Side-chain replacements in a nanobody against an enzyme of heme biosynthesis

The target is an enzyme of heme biosynthesis from Cytophagales, possibly a single domain of it: MANLNRISQLLDYINEDPDDPFNFYALAIEYQQQDKNRAKEYFELLLERFPLYLPTYFHAAVCFIEWQEFAKAGQIYKKGITLAQQQGNQHAERELRNAYLNFQLEYED

The starting nanobody, numbered sequentially along its chain, is: QVQLVESGGGLVQAEGSLRLSCLVSGDVFNVAFMGWYRQAPGKQREFVARILNSGSTSYADSVRGRFTISKDNSKKTLYLQMGSLQPEDTAVYYCRLDAVLEYWGQGTQVTVSS

This is the structural model for those sequences.
Amino acid sequence: MANLNRISQLLDYINEDPDDPFNFYALAIEYQQQDKNRAKEYFELLLERFPLYLPTYFHAAVCFIEWQEFAKAGQIYKKGITLAQQQGNQHAERELRNAYLNFQLEYED
Amino acid sequence: QVQLVESGGGLVQAEGSLRLSCLVSGDVFNVAFMGWYRQAPGKQREFVARILNSGSTSYADSVRGRFTISKDNSKKTLYLQMGSLQPEDTAVYYCRLDAVLEYWGQGTQVTVSS
Repeated sequence: MANLNRISQLLDYINEDPDDPFNFYALAIEYQQQDKNRAKEYFELLLERFPLYLPTYFHAAVCFIEWQEFAKAGQIYKKGITLAQQQGNQHAERELRNAYLNFQLEYED
Repeated sequence: QVQLVESGGGLVQAEGSLRLSCLVSGDVFNVAFMGWYRQAPGKQREFVARILNSGSTSYADSVRGRFTISKDNSKKTLYLQMGSLQPEDTAVYYCRLDAVLEYWGQGTQVTVSS
């Protein structure tokens, strides 16, 4: 649920540290249920300007699935898997691969 | 009380250039980003360019290398320098500011003739 106090607080943090992707990620999460277009904008910002911020990939893909943008969700999963491999993050890679497999089974016959 | 006012649109020949400006009036706290969007007749509004407070910029693939977004904080103005314009760039261009609320300008028409 969007929380105006939390949104304002996150914007304060962005002003203080504009290069920290967490604050943009937290904004995307705050908007995901009540302002799809703003959430989408922040996820796309994260994917382009903070491509090494691994937490984006799982959550953004789930959101794009909910929004029925399946091609985009698949691309995000694949990029996230590659990034997790490059970072040596085996736990994230496994979680992303499992999520991607479930996505393929559900949305590809 | 925040208002965004675009200017600089007009008619230009293909391969020409235009510079759009967006003046921000009113008190805006903790801006996340500013950007330019456009809407051609019968199409959905689309992203053109974005600038973060850090100065980092992003561009749609269709304009990368031809358009440049910039801002001047002392003048409270956002710019879009458009070069190598093509008829496909014809649209109403909108300035946007994203903070607690999202703010949009009224738009300025850009028409590129062949």

All structures and changes in binding described here are computational predictions, and none has been confirmed by measurement.

The first mutant has valine in place of the nanobody's Ala32, in CDR1, and aspartate in place of Ser56, in CDR2. Against the starting design, which serves as the template, its predicted binding is worse. Ala32 rests against the target's Tyr42, while Ser56 only grazes the target's Arg49. Branched valine may crowd the tyrosine, but the mutant has no reliable pose, and either replacement could be responsible.

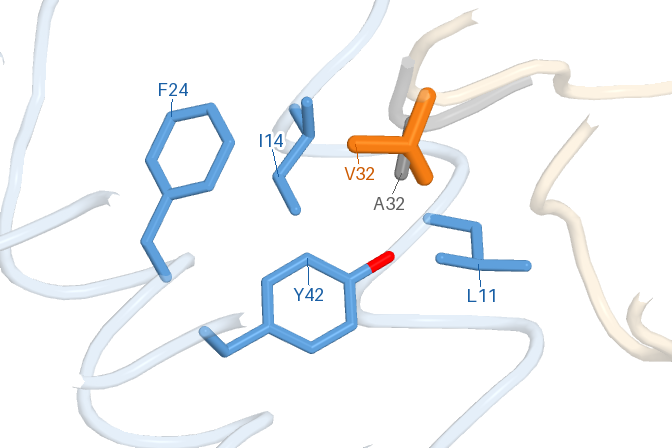
Valine in place of Ala32 near the target's Leu11, Phe24 and Tyr42, with the old side chain gray, the new one orange and target residues blue. Throughout, dashed lines are the polar contacts of just the one model drawn; the discussion ignores those that don't recur across predictions.

With serine in place of Asn30, in CDR1, and glycine in place of Leu101, in CDR3, the nanobody is predicted to bind much less strongly than the template. Asn30 lies against the target's Leu11 and Asp12 and hydrogen-bonds to the latter, whereas Leu101 merely brushes the target's Arg38. No convincing complex emerges. Serine may be too short to keep these contacts, or glycine may loosen its loop.

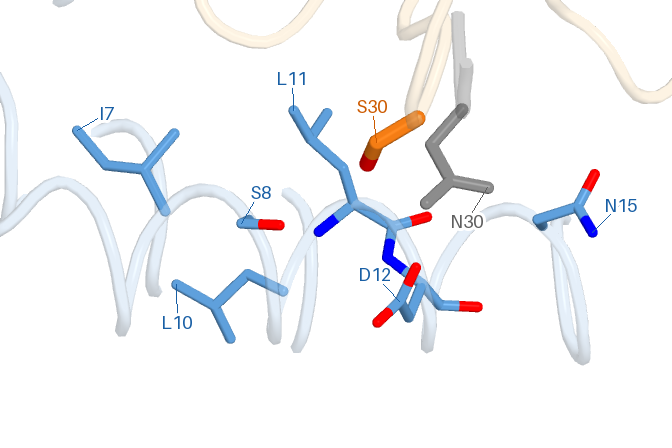
Serine in place of Asn30, overlaid on the template's pose, near the target's Leu11, Asp12 and Asn15.

Aspartate in place of Leu52 and tryptophan in place of Ser58, both in CDR2, push predicted binding sharply downward. Leu52 sits on a hydrophobic patch formed by the target's Phe24, Leu45 and Phe50, where burying a carboxylate should be costly. Ser58 hardly meets the target's Glu48 and Arg49, but with the new pose uncertain, the bulky tryptophan cannot be excused.

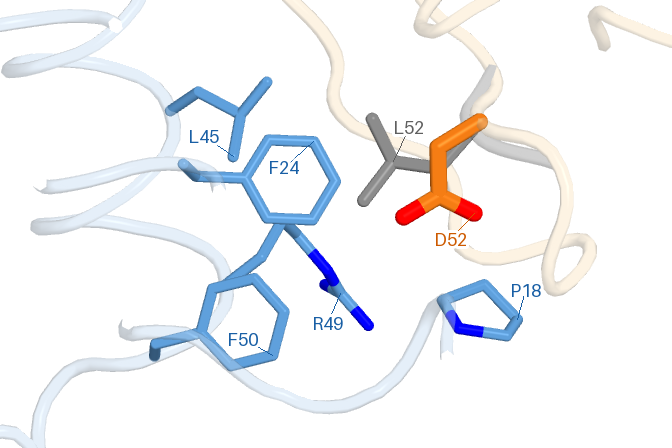
Aspartate in place of Leu52, overlaid on the template's pose, near the target's Phe24, Leu45 and Phe50.

Modelling asparagine in place of Ser58 and phenylalanine in place of Tyr59 suggests poorer binding. Both CDR2 residues lie at the edge of the interface, Ser58 near the target's Glu48 and Arg49, and Tyr59 near Glu48. Such faint contacts do not explain the decline, and the mutant offers no dependable pose.

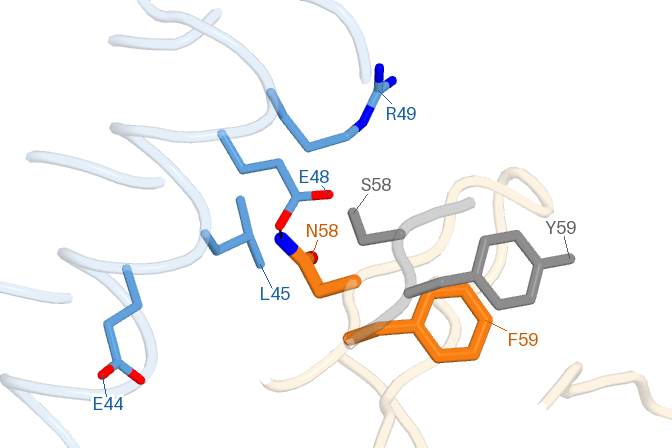
Asparagine in place of Ser58 and phenylalanine in place of Tyr59, near the target's Glu48 and Arg49.

A mutant with glutamate in place of Asp98, in CDR3, is judged by the prediction to bind better than the template. Both acids form a salt bridge with the target's Arg38, and both lie against and hydrogen-bond to its Tyr42. Elsewhere, the nanobody's Phe33 gains contact with the target's Leu45, while its Arg50 ceases to pack against the target's Glu41. The extra methylene may preserve the polar bonds while letting the neighboring surfaces settle more favorably. This mutant becomes the template.

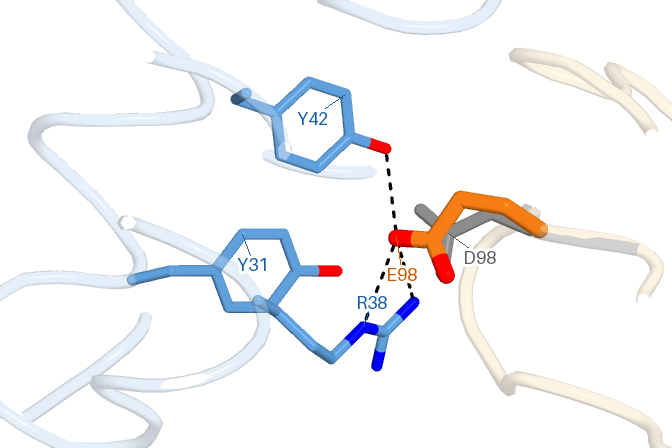
Glutamate in place of Asp98, with the target's Tyr31, Arg38 and Tyr42.

With arginine in place of Glu98, the nanobody is expected to bind far more weakly than the template. The replacement removes the acid that pairs with the target's Arg38 and bonds to Tyr42, and no credible pose is found. Setting one arginine against another probably turns attraction into repulsion. Glu98 stays.

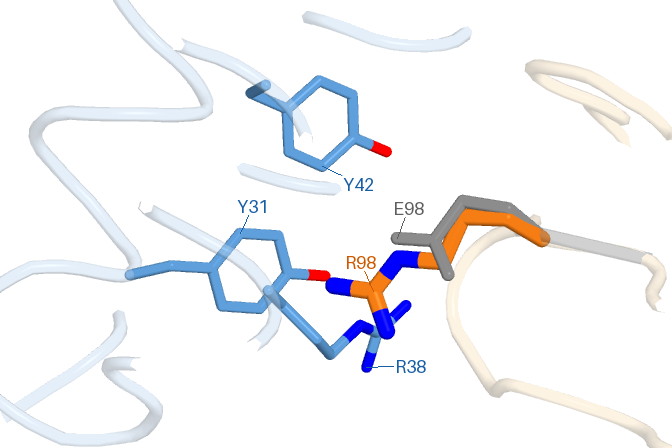
Arginine in place of Glu98, overlaid on the template's pose, with the target's Tyr31, Arg38 and Tyr42.

Alanine in place of Ser54, in CDR2, and aspartate in place of Arg96, in CDR3, drive predicted binding steeply down. Ser54 touches the target's Pro18. Arg96 has mixed surroundings, forming a salt bridge with the target's Glu41 while lying close to the like charge of Arg38. Aspartate could be repelled by Glu41, though without a settled pose its effect cannot be separated from that of the alanine.

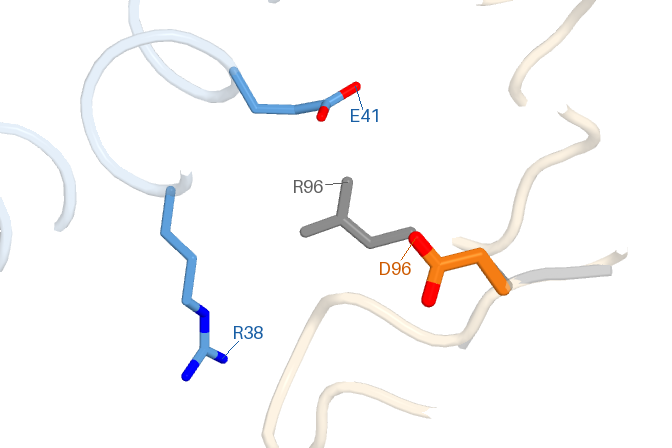
Aspartate in place of Arg96, overlaid on the template's pose, near the target's Arg38 and Glu41.

Calculations on glutamate in place of Ser56 and tyrosine in place of Glu102, in CDR3, suggest much poorer binding. In this template Ser56 hydrogen-bonds to the target's Arg49, and Glu102 lies along its Arg38. The mutant cannot be placed with confidence. Losing an acid beside Arg38 may hurt, and whatever attraction the new glutamate has for Arg49 does not rescue the pair.

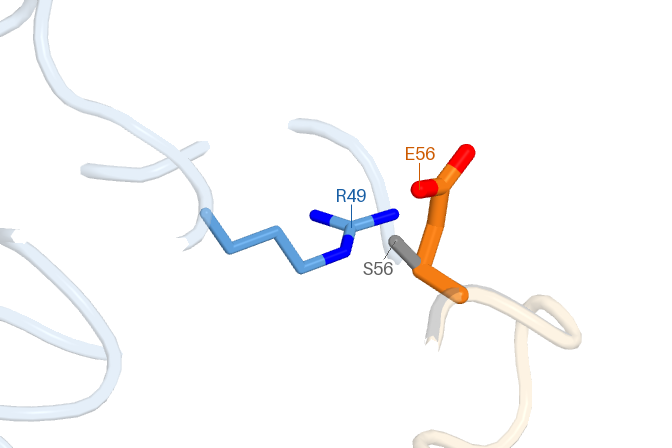
Glutamate in place of Ser56, near the target's Arg49.

The mutant with glycine in place of Ala32 and methionine in place of Phe33, both in CDR1, is judged far worse than the template in predicted binding. Both original residues rest on the target's Tyr42, and Phe33 also covers Leu45. Removing a methyl group and trading a rigid ring for a flexible chain plausibly weakens this nonpolar packing, although the resulting pose is unresolved.

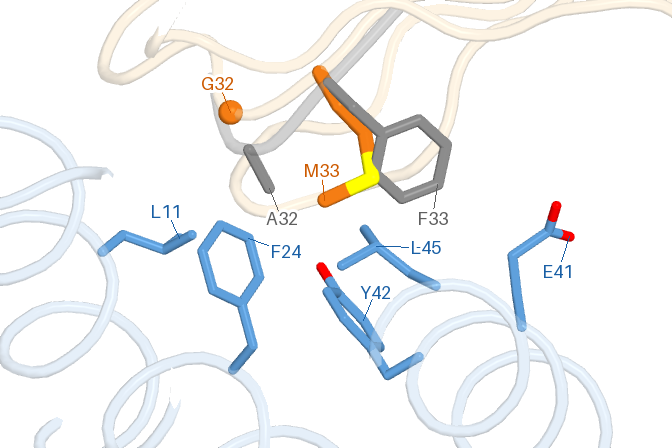
Glycine in place of Ala32 and methionine in place of Phe33, overlaid on the template's pose, near the target's Tyr42 and Leu45.

With glutamate in place of Arg50, in CDR2, and glutamine in place of Ser56, the nanobody is predicted to bind much less strongly. Arg50 forms a salt bridge with the target's Glu41 and lies against Leu45, while Ser56 bonds to the target's Arg49. No trustworthy pose remains. Charge reversal beside Glu41 is the likelier cause, but glutamine may contribute.

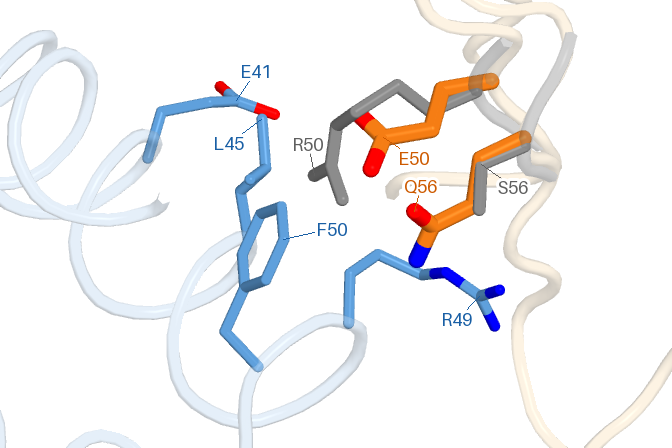
Glutamate in place of Arg50 and glutamine in place of Ser56, overlaid on the template's pose, near the target's Glu41, Leu45 and Arg49.

Serine in place of Asn30 and arginine in place of Phe33 lower predicted binding greatly. Asn30 here touches the target's Leu11 and hydrogen-bonds to Asp12 and Asn15, and Phe33 covers the target's Tyr42 and Leu45. The mutant's position is uncertain, but it shortens one contact residue and puts a charge on a largely nonpolar surface, and either could be damaging.

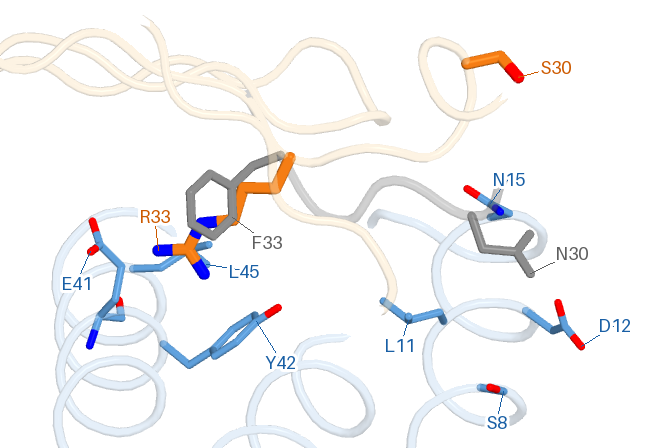
Serine in place of Asn30 and arginine in place of Phe33, overlaid on the template's pose, near the target's Asp12, Asn15, Tyr42 and Leu45.

Modelling arginine in place of Asn30 and tyrosine in place of Leu101 suggests better binding. Arg30 exchanges the hydrogen bonds to the target's Asp12 and Asn15 for a salt bridge with Asp12, and its long chain lies against Leu11 and Asp12. Tyr101, like the leucine, only skims the target's Arg38, and the nanobody's Ser58 now rests against the target's Arg49. The salt bridge is the most evident explanation, though neither replacement is tested alone. Both enter the template.

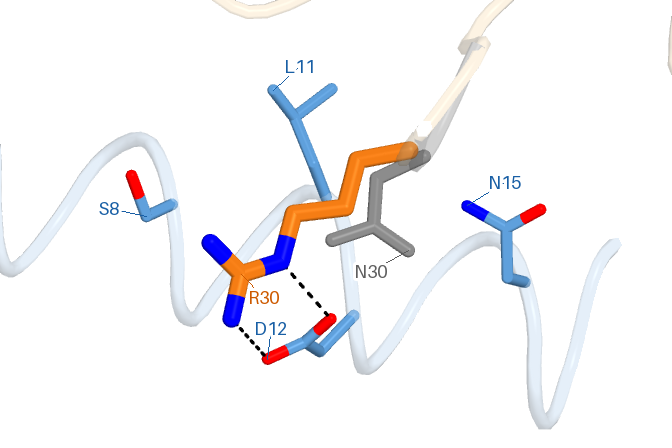
Arginine in place of Asn30, with the target's Ser8, Leu11, Asp12 and Asn15.

A mutant with tyrosine in place of Ser56 and glycine in place of Arg96 is judged better than the template in predicted binding. Where serine scarcely reaches the target's Arg49, tyrosine packs against it and hydrogen-bonds to the backbone of the target's Glu48, while Ser58 loses its packing on Arg49. Gly96 makes no lasting contact, giving up both the salt bridge to the target's Glu41 and the proximity to Arg38. The gain may come from the ring, from relief of repulsion, or from both. The two replacements are carried forward.

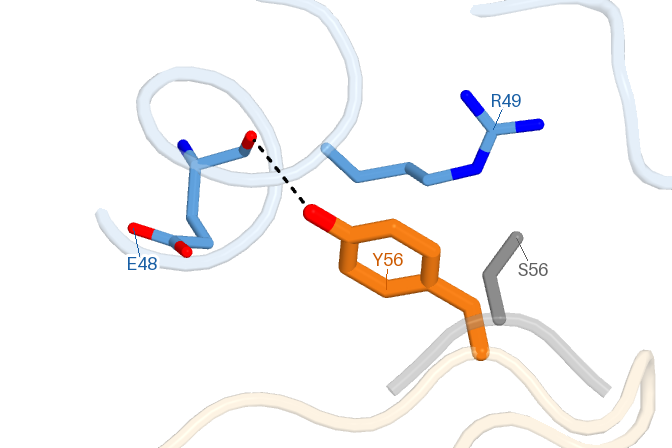
Tyrosine in place of Ser56, with the target's Glu48 and Arg49.

With tyrosine in place of Ala32, the nanobody is expected to bind far less strongly than the template. Alanine now makes only light contact with the target's Leu11 and Tyr42, yet this replacement alone leaves no reliable pose. Light contact need not mean spare room, and the space is probably too tight for a ring.

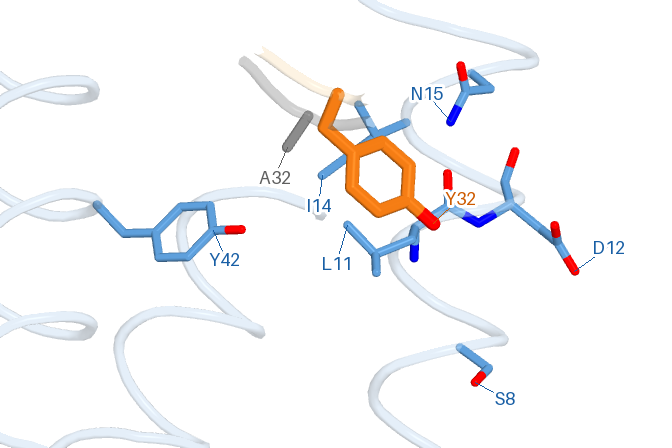
Tyrosine in place of Ala32, overlaid on the template's pose, near the target's Leu11, Ile14 and Tyr42.

Aspartate in place of Glu98 moves predicted binding downward. The shorter acid keeps the salt bridge to the target's Arg38 and both contacts with Tyr42, but the nanobody's Phe33 loses its packing on the target's Leu45. This mirrors the earlier lengthening and supports the inference that reach at position 98 affects the fit nearby. The template keeps glutamate.

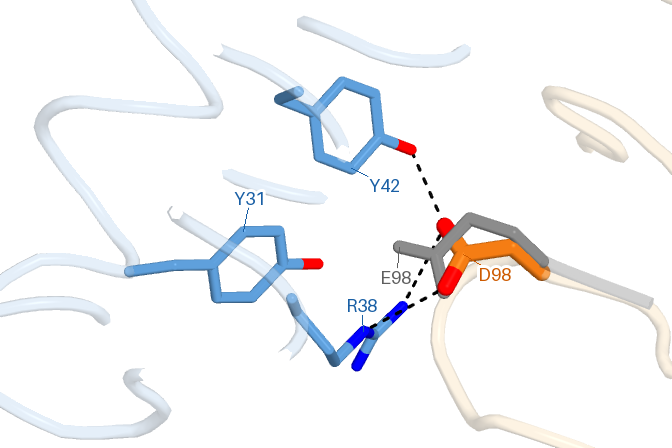
Aspartate in place of Glu98, with the target's Tyr31, Arg38 and Tyr42.

Calculations on phenylalanine in place of Leu52 and proline in place of Asn53, both in CDR2, suggest much poorer binding. Leu52 rests on the target's Leu45, and Asn53 hydrogen-bonds to its Asn15. The new pose is indeterminate. The ring may fit badly despite being hydrophobic, while proline removes the bonding amide and could distort the loop.

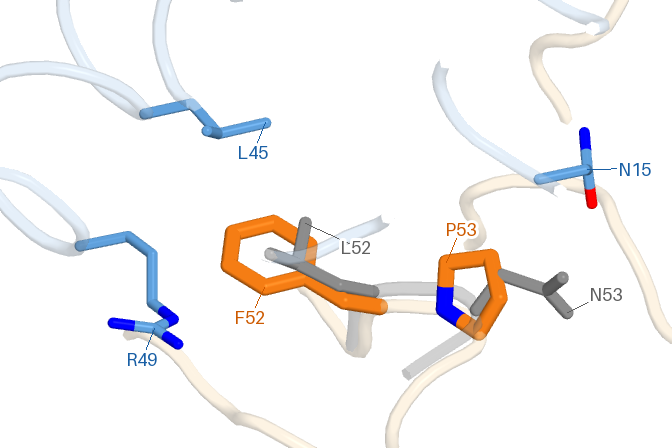
Phenylalanine in place of Leu52 and proline in place of Asn53, overlaid on the template's pose, near the target's Asn15 and Leu45.

The mutant with lysine in place of Arg30 and phenylalanine in place of Ala32 is judged far worse in predicted binding and has no convincing pose. Arg30 stretches across the target's Ser8, Leu11 and Asp12, pairing with the last, while Ala32 lightly touches Leu11 and Tyr42. Lysine retains the charge, and a ring at position 32 has already proved costly by itself, so the loss says little about lysine.

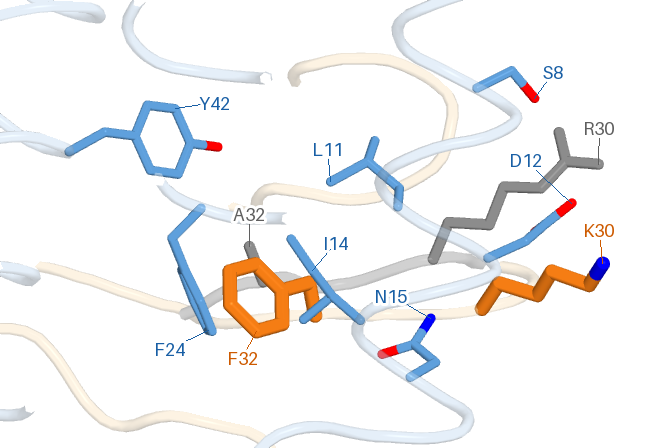
Lysine in place of Arg30 and phenylalanine in place of Ala32, near the target's Leu11, Asp12 and Tyr42.

The best design overall carries Arg30, Tyr56, Gly96, Glu98 and Tyr101. It is predicted to bind far better than the starting nanobody, with moderate confidence in the modelled interface.

Its sequence is: QVQLVESGGGLVQAEGSLRLSCLVSGDVFRVAFMGWYRQAPGKQREFVARILNSGYTSYADSVRGRFTISKDNSKKTLYLQMGSLQPEDTAVYYCGLEAVYEYWGQGTQVTVSS

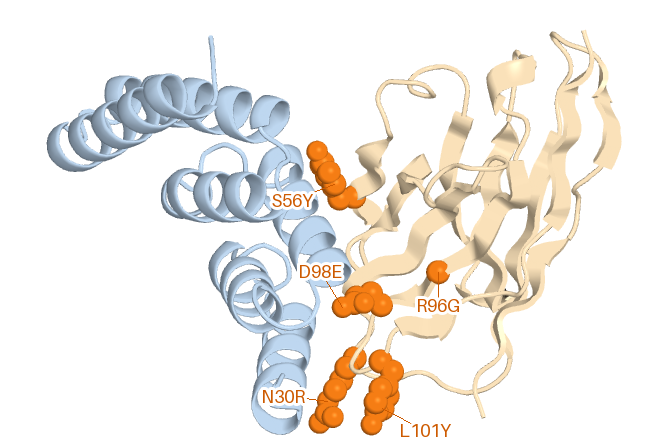
The whole final complex, with the target pale blue, the nanobody pale orange and the side chains that differ from the start as orange spheres.

The predictions favor a binder that matches the charges on this mostly helical surface and covers the nonpolar ground between them. The clearest preference is for an acid at position 98, facing the target's Arg38 and Tyr42, with glutamate ahead of aspartate. The backbone of the nanobody's Ala99 and Val100 also bonds to Arg38. The target's Asp12, Glu41 and Glu48 are met by the nanobody's arginines at 30, 50 and 64, with its framework Tyr37 adding a hydrogen bond to Glu41. The nanobody's Phe33 and Leu52 cover the region of the target's Tyr42 and Leu45, its Asn53 bonds to the target's Asn15, and an aromatic ring at 56 appears to suit the target's Arg49. Position 32 fares best as alanine, and the salt bridge from position 96 is dispensable, at least alongside Tyr56.

The predictions argue most directly against arginine at 98 and a large ring at 32. On the less certain evidence of paired replacements, they also discourage acids at 50 or 96 near the target's Glu41, charges at 33 or 52, serine at 30 and proline at 53.